Mutations in a minibinder against a Veillonella OmpH family protein

The target is an OmpH family outer membrane protein from Veillonella.

Target sequence: MNKKMMRTIAISMMLVTSVGFLAGCGSTQQVGYVDVAKIASDTTKGQEIDKNLQAKNQELMQKLQQVAAAGDEAATAQVQQASEQEFYNYRVAQNKEFKTAVENATAEIAKEKKLDVVFQKAAVVNGGLDVTDDVINKLGKAATTSTDTATTAATK

Starting binder sequence: MSKKSKKQKKQEKKLKKKQEKEQEKFMKKFMKIAEKFLKAYEKGSPEAEKLLEKLEKALMKMPPNANFEISFEAQSAFEEFKEALKQ

Structure prediction before any mutation:
Amino acid sequence: MNKKMMRTIAISMMLVTSVGFLAGCGSTQQVGYVDVAKIASDTTKGQEIDKNLQAKNQELMQKLQQVAAAGDEAATAQVQQASEQEFYNYRVAQNKEFKTAVENATAEIAKEKKLDVVFQKAAVVNGGLDVTDDVINKLGKAATTSTDTATTAATK
Amino acid sequence: MSKKSKKQKKQEKKLKKKQEKEQEKFMKKFMKIAEKFLKAYEKGSPEAEKLLEKLEKALMKMPPNANFEISFEAQSAFEEFKEALKQ
């Protein structure tokens, strides 16, 4: 209850300042929303970025193991700290790439659906058109290992 | 080539569970600081800038294997808070 609601509340406040295409706020407002967490998990783009982060982490872990094998504790600590900074910078860049892709796809869907604004789901209390699946389809729906799991759930 | 099959899969599952625990601990800390930031920002308190710095330090300590959904949401919150203070 509390953790998910607290994240939702924090995200809601973020969206008031981050919705980049509020242009055309008319009296007949057509409002959409997207679930960005679902987009991250269910798109090829989101899964590619997740794989990129895993690969980068593995690369940095291998470098750290090589330095640690030399037995120099001070050098190992320096490489560990540098690796943490390098990974953080890489994650920031990957997040920006994903955000841009989602924003571009959402803008296309908003144009197609004649929406004046699209919020993240966490910012919407009531109403609005859920365009999450449309955005997922635009970005490329992920091929998942859940074919067996989804089939079982679907037959129930 | 299949020598990493069963033992390696078991070890990977155990590591993933550890990652999820570390990720949850990170989220508790980040959300607590984020709540304090929002209160300080609403009051116009100069503490908001110090709390923004704490948020960035927390992001730098996020487990490197954190779920992308979580890392993206946390980073996006930080960026929005940072932008809000510039105004």
């Amino acid at each position: 209850m509390n953790k998910k609601m607290m994240r939702t509340i924090a995200i809601s406040m973020m969206l008031v300042t981050s919705v980049g295409f509020l242009a055309g706020c008319g009296s007949t407002q057509q409002v959409g929303y997207v679930d960005v967490a679902k987009i991250a998990s269910d798109t090829t783009k989101g899964q590619e970025i997740d794989k990129n982060l895993q690969a980068k982490n593995q690369e940095l872990m291998q470098k750290l193991q090589q330095v640690a094998a030399a037995g120099d504790e001070a050098a190992t600590a320096q490489v560990q700290q540098a690796s943490e900074q390098e990974f953080y910078n890489y994650r920031v860049a990957q997040n920006k790439e994903f955000k841009t892709a989602v924003e571009n796809a959402t803008a296309e869907i908003a144009k197609e659906k004649k929406l004046d604004v699209v919020f993240q789901k966490a910012a919407v209390v009531n109403g609005g058109l859920d365009v999450t699946d449309d955005v997922i389809n635009k970005l490329g729906k992920a091929a998942t290992t859940s074919t067996d799991t989804a089939t079982t759930a679907a037959t129930k | 080539m299949s020598k990493k099959s069963k033992k390696q899969k078991k070890q990977e599952k155990k590591l993933k569970k550890k990652q999820e625990k570390e990720q949850e601990k990170f989220m508790k800390k980040f959300m607590k600081i984020a709540e304090k930031f929002l209160k300080a920002y609403e009051k116009g308190s100069p503490e908001a800038e110090k709390l923004l710095e704490k948020l960035e330090k927390a992001l730098m300590k996020m487990p490197p294997n954190a779920n992308f959904e979580i890392s993206f949401e946390a980073q996006s919150a930080f960026e929005e808070f940072k932008e809000a203070l510039k105004q």

All structures and outcomes here are computed rather than measured, with the effect of each mutation inferred from a predicted complex.

1. After E73L, the binder is predicted to hold the target more tightly than the starting design does. Glu73, in the binder's third helix, grazes target Arg7 and Ala37, whereas leucine grazes Ile11 and Ala37. The backbone of binder Leu59 also gains a hydrogen bond to target Arg91. An uncharged side chain probably suits these nonpolar neighbours better, and this candidate becomes the reference.

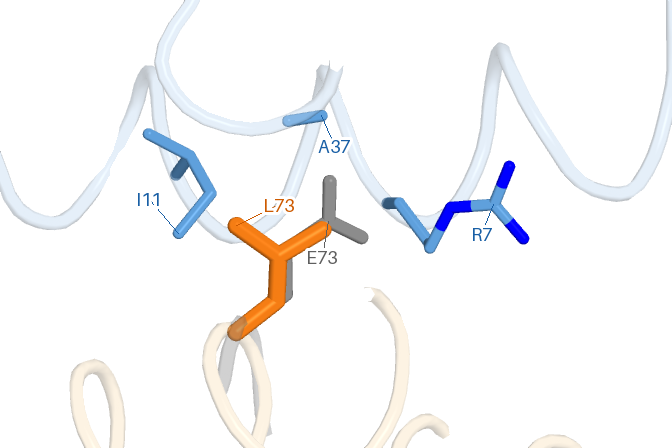
E73L near target Arg7, Ile11 and Ala37, with the old side chain gray, the new one orange and target residues blue. Throughout, dashed lines are the polar contacts of just the one model drawn; only those that persist from model to model count as bonds in the text.

2. With M31D, E69A and Q75I together, predicted binding improves. In the third helix, Ile75 keeps glutamine's contact with target Asn95 and adds Arg91, while Ala69 retains Ala37 but releases Ser41. Position 31, in the first helix, has no lasting contact either way. The binder resettles, forming backbone hydrogen bonds from Pro63 and Pro64 to target Arg91 and from Phe68 to Asp50, but losing the Leu59 bond and the salt bridge from Lys61 to target Glu84. No mutation can be credited alone, and all three are carried forward.

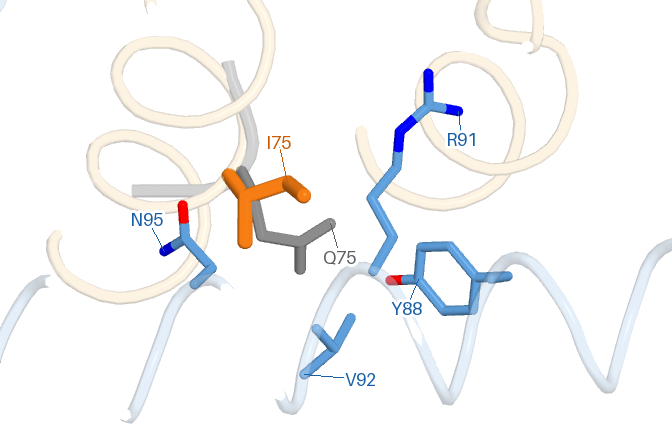
Q75I with target Tyr88, Arg91, Val92 and Asn95.

3. With E35W and A66M, computed binding comes out about equal to the reference. Trp35 brushes target Ala10 from a previously unengaged position in the first helix. In the loop before the third helix, Met66 keeps alanine's faint contact with target Arg91 but not Asp50, and binder Phe68 loses its hydrogen bond as the binder moves. The added bulk finds little to rest against, and neither mutation is kept.

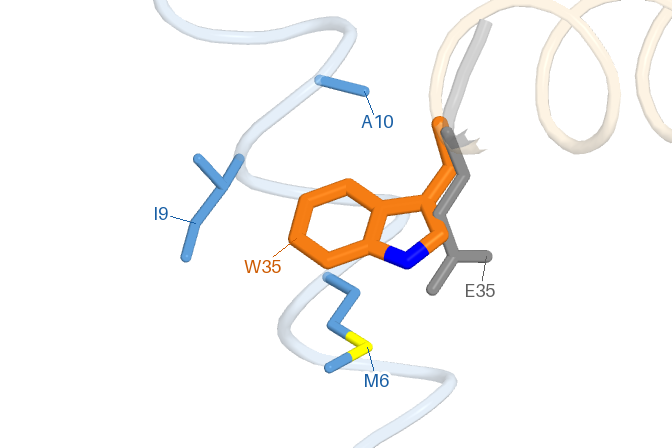
E35W near target Met6, Ile9 and Ala10, with the old binder laid onto the new pose.

4. After S71I, the modelled binder holds on about as tightly as the reference. Like serine, this third-helix isoleucine only skims target Leu53, Arg91 and Asn95, although binder Ile75 now reaches Val92. Extra hydrophobicity here appears insufficient by itself, so Ser71 stays.

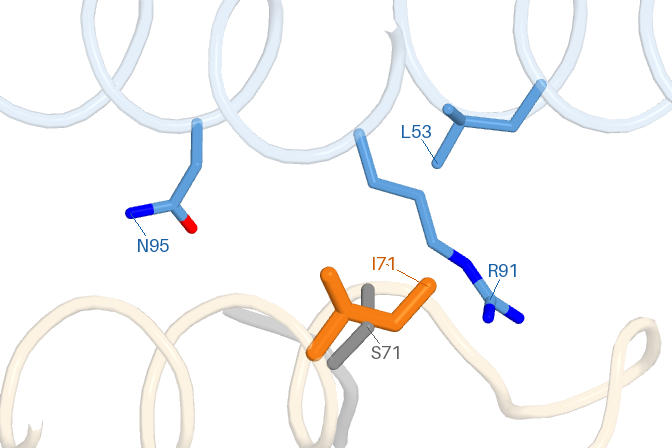
S71I with target Leu53, Arg91 and Asn95.

5. With L59Y, predicted binding suffers greatly. Leu59, in the second helix, lightly touches target Tyr88; tyrosine presses against it, and binder Glu56 and Ile75 join in. However, the binder's loop loses its hold on target Arg91, including the Met62 contact and the Pro63 and Pro64 hydrogen bonds. The larger ring plausibly displaces the binder at the loop's expense, and it is rejected.

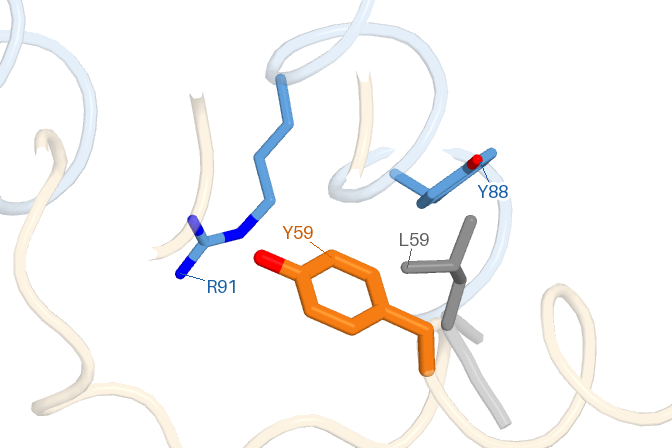
L59Y with target Tyr88 and Arg91.

6. With D31N and F72Y, expected binding is roughly equal to the reference. Tyr72 lies against the same target residues as the third-helix phenylalanine it replaces, Val36, Asn95, Phe98 and Lys99, suggesting that the ring matters and the hydroxyl adds little. Asn31 meets target Met14, and the repositioned binder restores the bridge from Lys61 to Glu84. The reference stands.

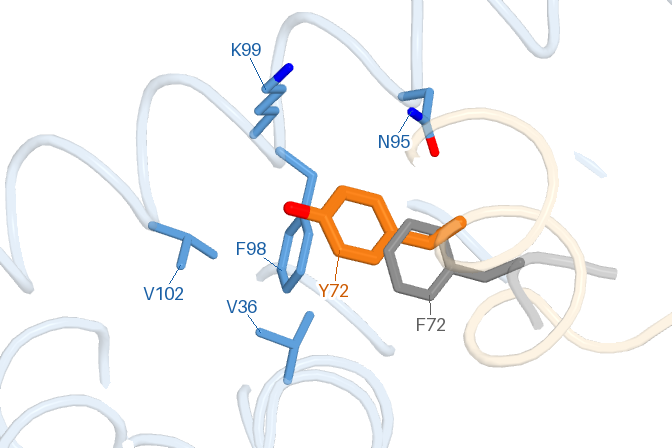
F72Y among target Val36, Asn95, Phe98, Lys99 and Val102.

7. After M27W and L38T, the predicted hold is about as tight as before. Both first-helix positions are unengaged in the reference; Trp27 now leans on target Arg7, while Thr38 remains free. The binder regains its Lys61 salt bridge but loses the hydrogen bonds from Phe68 to target Asp50 and from Ser76 to Asn95. These changes may cancel, and the pair is dropped.

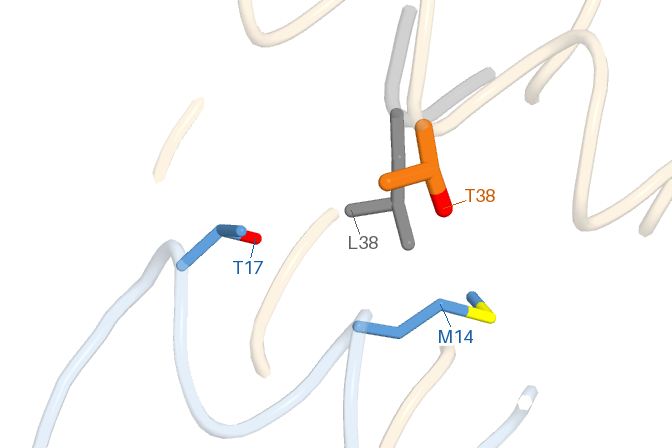
L38T near target Met14 and Thr17, with the old binder laid onto the new pose.

8. With D31E, modelled binding is essentially unaffected. Neither acid makes a persistent target contact, so the extra length seems to offer nothing, although the binder shifts and brings Glu56 against target Tyr88. Asp31 remains.

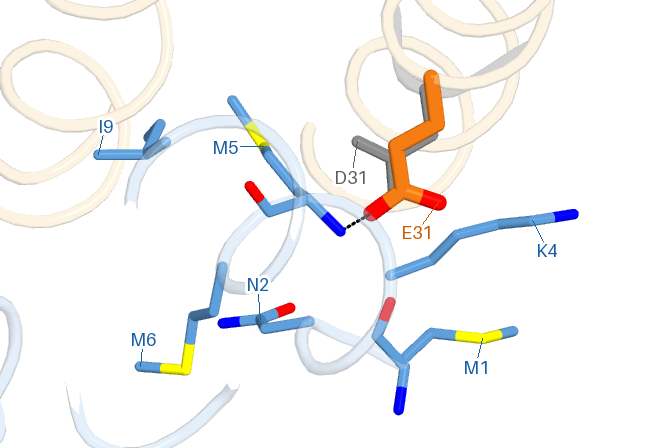
D31E near target Met1, Asn2, Lys4, Met5, Met6 and Ile9.

9. With E35M and L59M, predicted binding comes out far weaker than for the reference. Position 35 stays clear of the target, while Met59 bears more closely on target Tyr88 than leucine does. The binder moves, Phe68 loses both its contact with target Gly46 and its bond to Asp50, and Ser76 releases Asn95. The resemblance to L59Y points to position 59, though this pair does not isolate it. Both mutations are discarded.

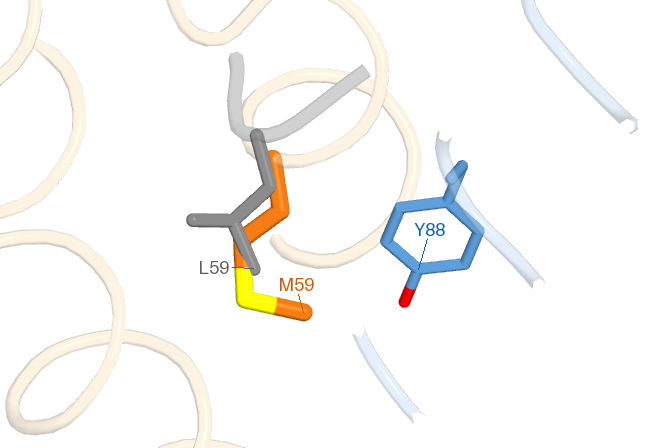
L59M against target Tyr88.

10. After D31E, N65H and S76N, the binder is expected to hold on much as the reference does. Glu31 grazes target Arg7 and Thr8, and His65 in the loop trades a faint contact with Arg91 for one with Asn57. In the third helix, Asn76 preserves serine's hydrogen bond to target Asn95, so either small polar residue seems adequate. None is retained.

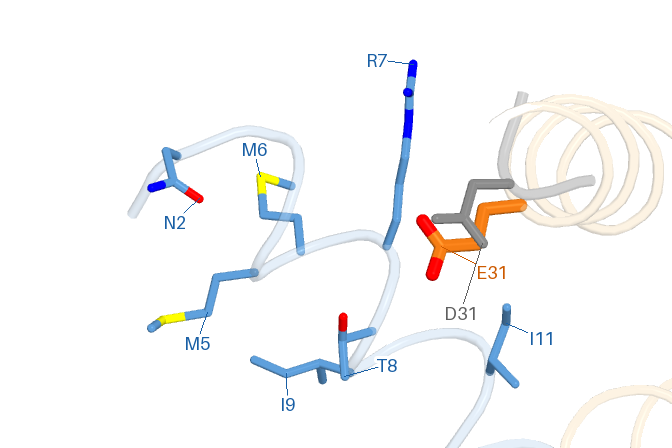
D31E near target Met5, Arg7, Thr8 and Ile9.

11. With K32R, computed binding is about the same. This first-helix mutation conserves charge, and neither side chain engages the target consistently. Binder Glu56 again settles against target Tyr88 without evident benefit, and the reference is unchanged.

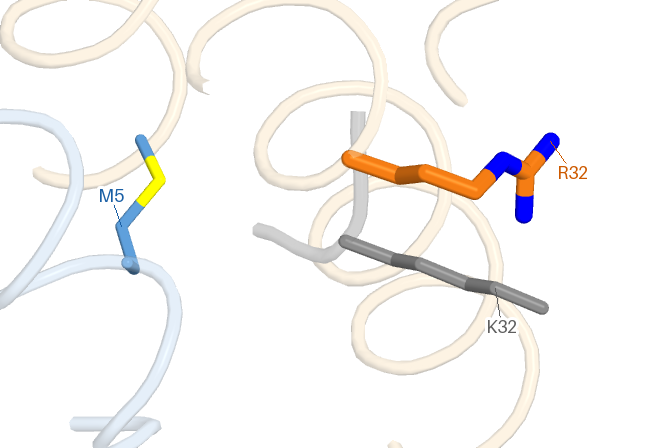
K32R near target Met5.

12. With D31N alone, predicted binding is about level with the reference. Unlike aspartate, Asn31 hydrogen-bonds to the backbone of target Met5 and rests against Met5 and Ile9, while binder Glu80 reaches Met13. These contacts do not explain the tie, though Asn31's differing partners between candidates suggest a loosely defined association. The mutation is not kept.

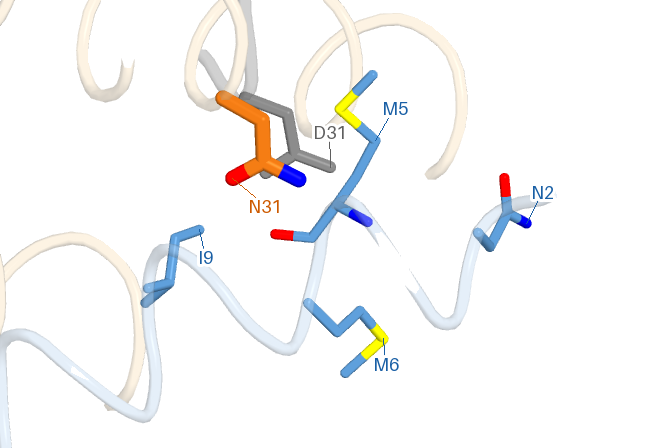
D31N with target Asn2, Met5, Met6 and Ile9.

13. After L38E and N67T, the modelled binder holds the target more tightly than the reference does. Where Leu38 has no regular partner, glutamate lies along target Arg7 and forms a salt bridge with it. Thr67, in the loop, skims target Asp50 just as asparagine does, and the binder adjusts to put Glu56 against Tyr88. Charge pairing is a plausible cause, but its effect is not separated from that of N67T. This candidate becomes the reference.

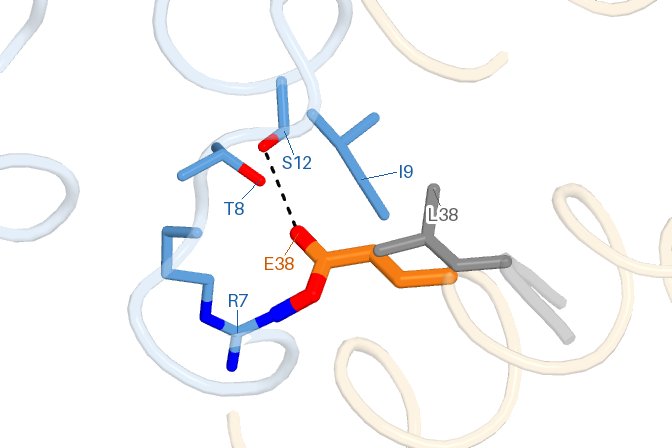
L38E with target Arg7, Thr8, Ile9 and Ser12.

14. With M60I and S71V, predicted binding improves. In the second helix, Ile60 keeps methionine's contact with target Tyr88 and exchanges Gln85 for Glu84. Val71 sits firmly against target Arg91, which serine only brushes; binder Lys61 also closes on Glu84, and Ile75 on Val92. The branched side chains may fit this target helix more snugly. Since S71I makes little difference, any contribution from position 71 would reflect valine's size or its context. Both mutations are carried forward.

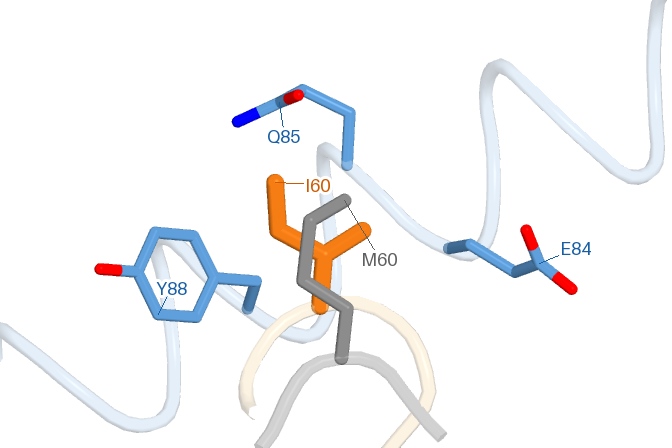
M60I with target Glu84, Gln85 and Tyr88.

15. With E24R and E56P, expected binding comes out weaker than for the reference. Position 24, in the first helix, is unengaged with either charge. Glu56 both lies against target Tyr88 and hydrogen-bonds to it, whereas proline scarcely reaches it, and binder Lys61 loses close contact with Glu84. Proline may also distort the second helix, making it the likelier cause. The pair is rejected.

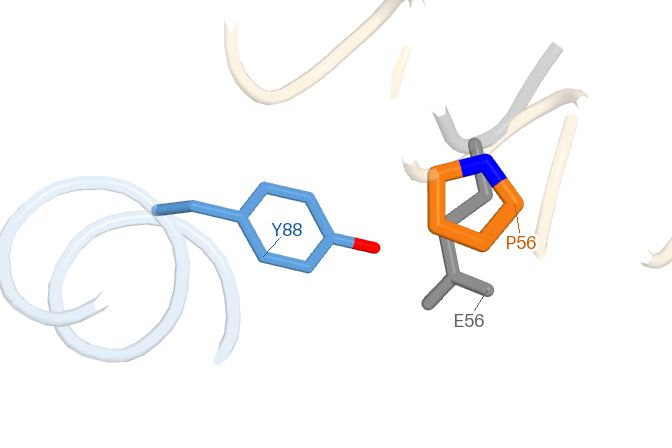
E56P beside target Tyr88.

16. After E38I and F72G, the binder is predicted to hold on more loosely than the reference. Glu38, which in this reference only grazes target Thr8 and Ile9, becomes an isoleucine grazing Ile11. Gly72 gives up the ring's contacts with target Val36, Phe98 and Lys99, and only skims Asn95. The binder shifts, Ile75 leaves target Asn95, and Glu79 replaces Glu80 as the partner of target Lys99. Loss of the ring probably dominates, and neither mutation is kept.

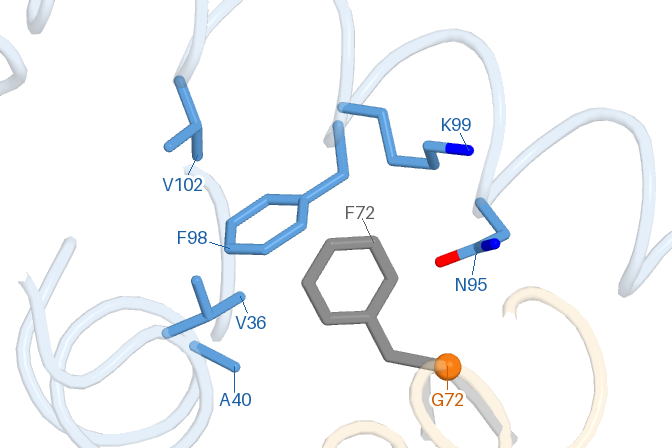
F72G among target Val36, Ala40, Asn95, Phe98, Lys99 and Val102.

The best design overall is candidate 14, which carries M31D, L38E, M60I, N67T, E69A, S71V, E73L and Q75I. It is predicted to bind far better than the starting design, with a confidently modelled interface.

Final binder sequence: MSKKSKKQKKQEKKLKKKQEKEQEKFMKKFDKIAEKFEKAYEKGSPEAEKLLEKLEKALIKMPPNATFAIVFLAISAFEEFKEALKQ

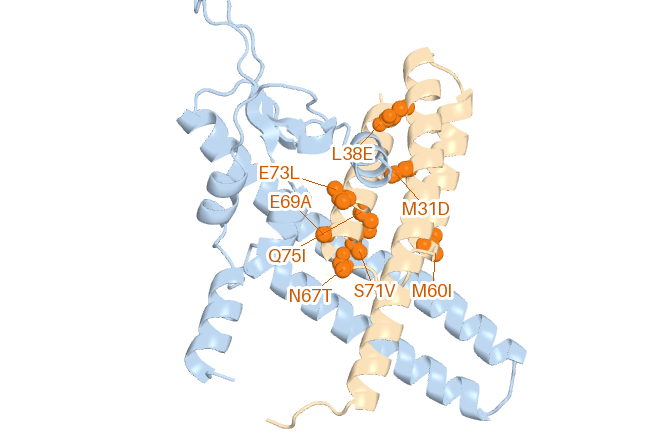
The final complex, with the target pale blue, the binder pale orange and side chains that differ from the start as orange spheres.

The predictions favor a binder whose third helix presents aromatic rings at positions 68 and 72. Phe68, never itself varied, lies among target Ala40, Gly46, Ile49, Leu53 and Phe98, while phenylalanine or tyrosine at 72 covers Val36, Asn95, Phe98 and Lys99. Around them, the favored design places aliphatic residues: Ala69 against target Ala37, Leu73 against Val36, and Val71 and Ile75 along Arg91. Of these, only Leu73 shows a benefit in isolation. A small polar residue at 76 bonds to target Asn95, and Glu80 pairs with Lys99, though it also sits near the like-charged Glu103.

In the second helix, the models favor Glu56, Leu59 and Ile60 around target Tyr88, with Lys61 pairing with Glu84 and the backbone of loop residues 62 to 64 bonding to Arg91. They argue against tyrosine at 59 and, less directly, methionine at 59, proline at 56 and glycine at 72. Contacts between the first helix and the target's N-terminal segment appear unreliable, since even the Glu38 salt bridge is absent from the final interface.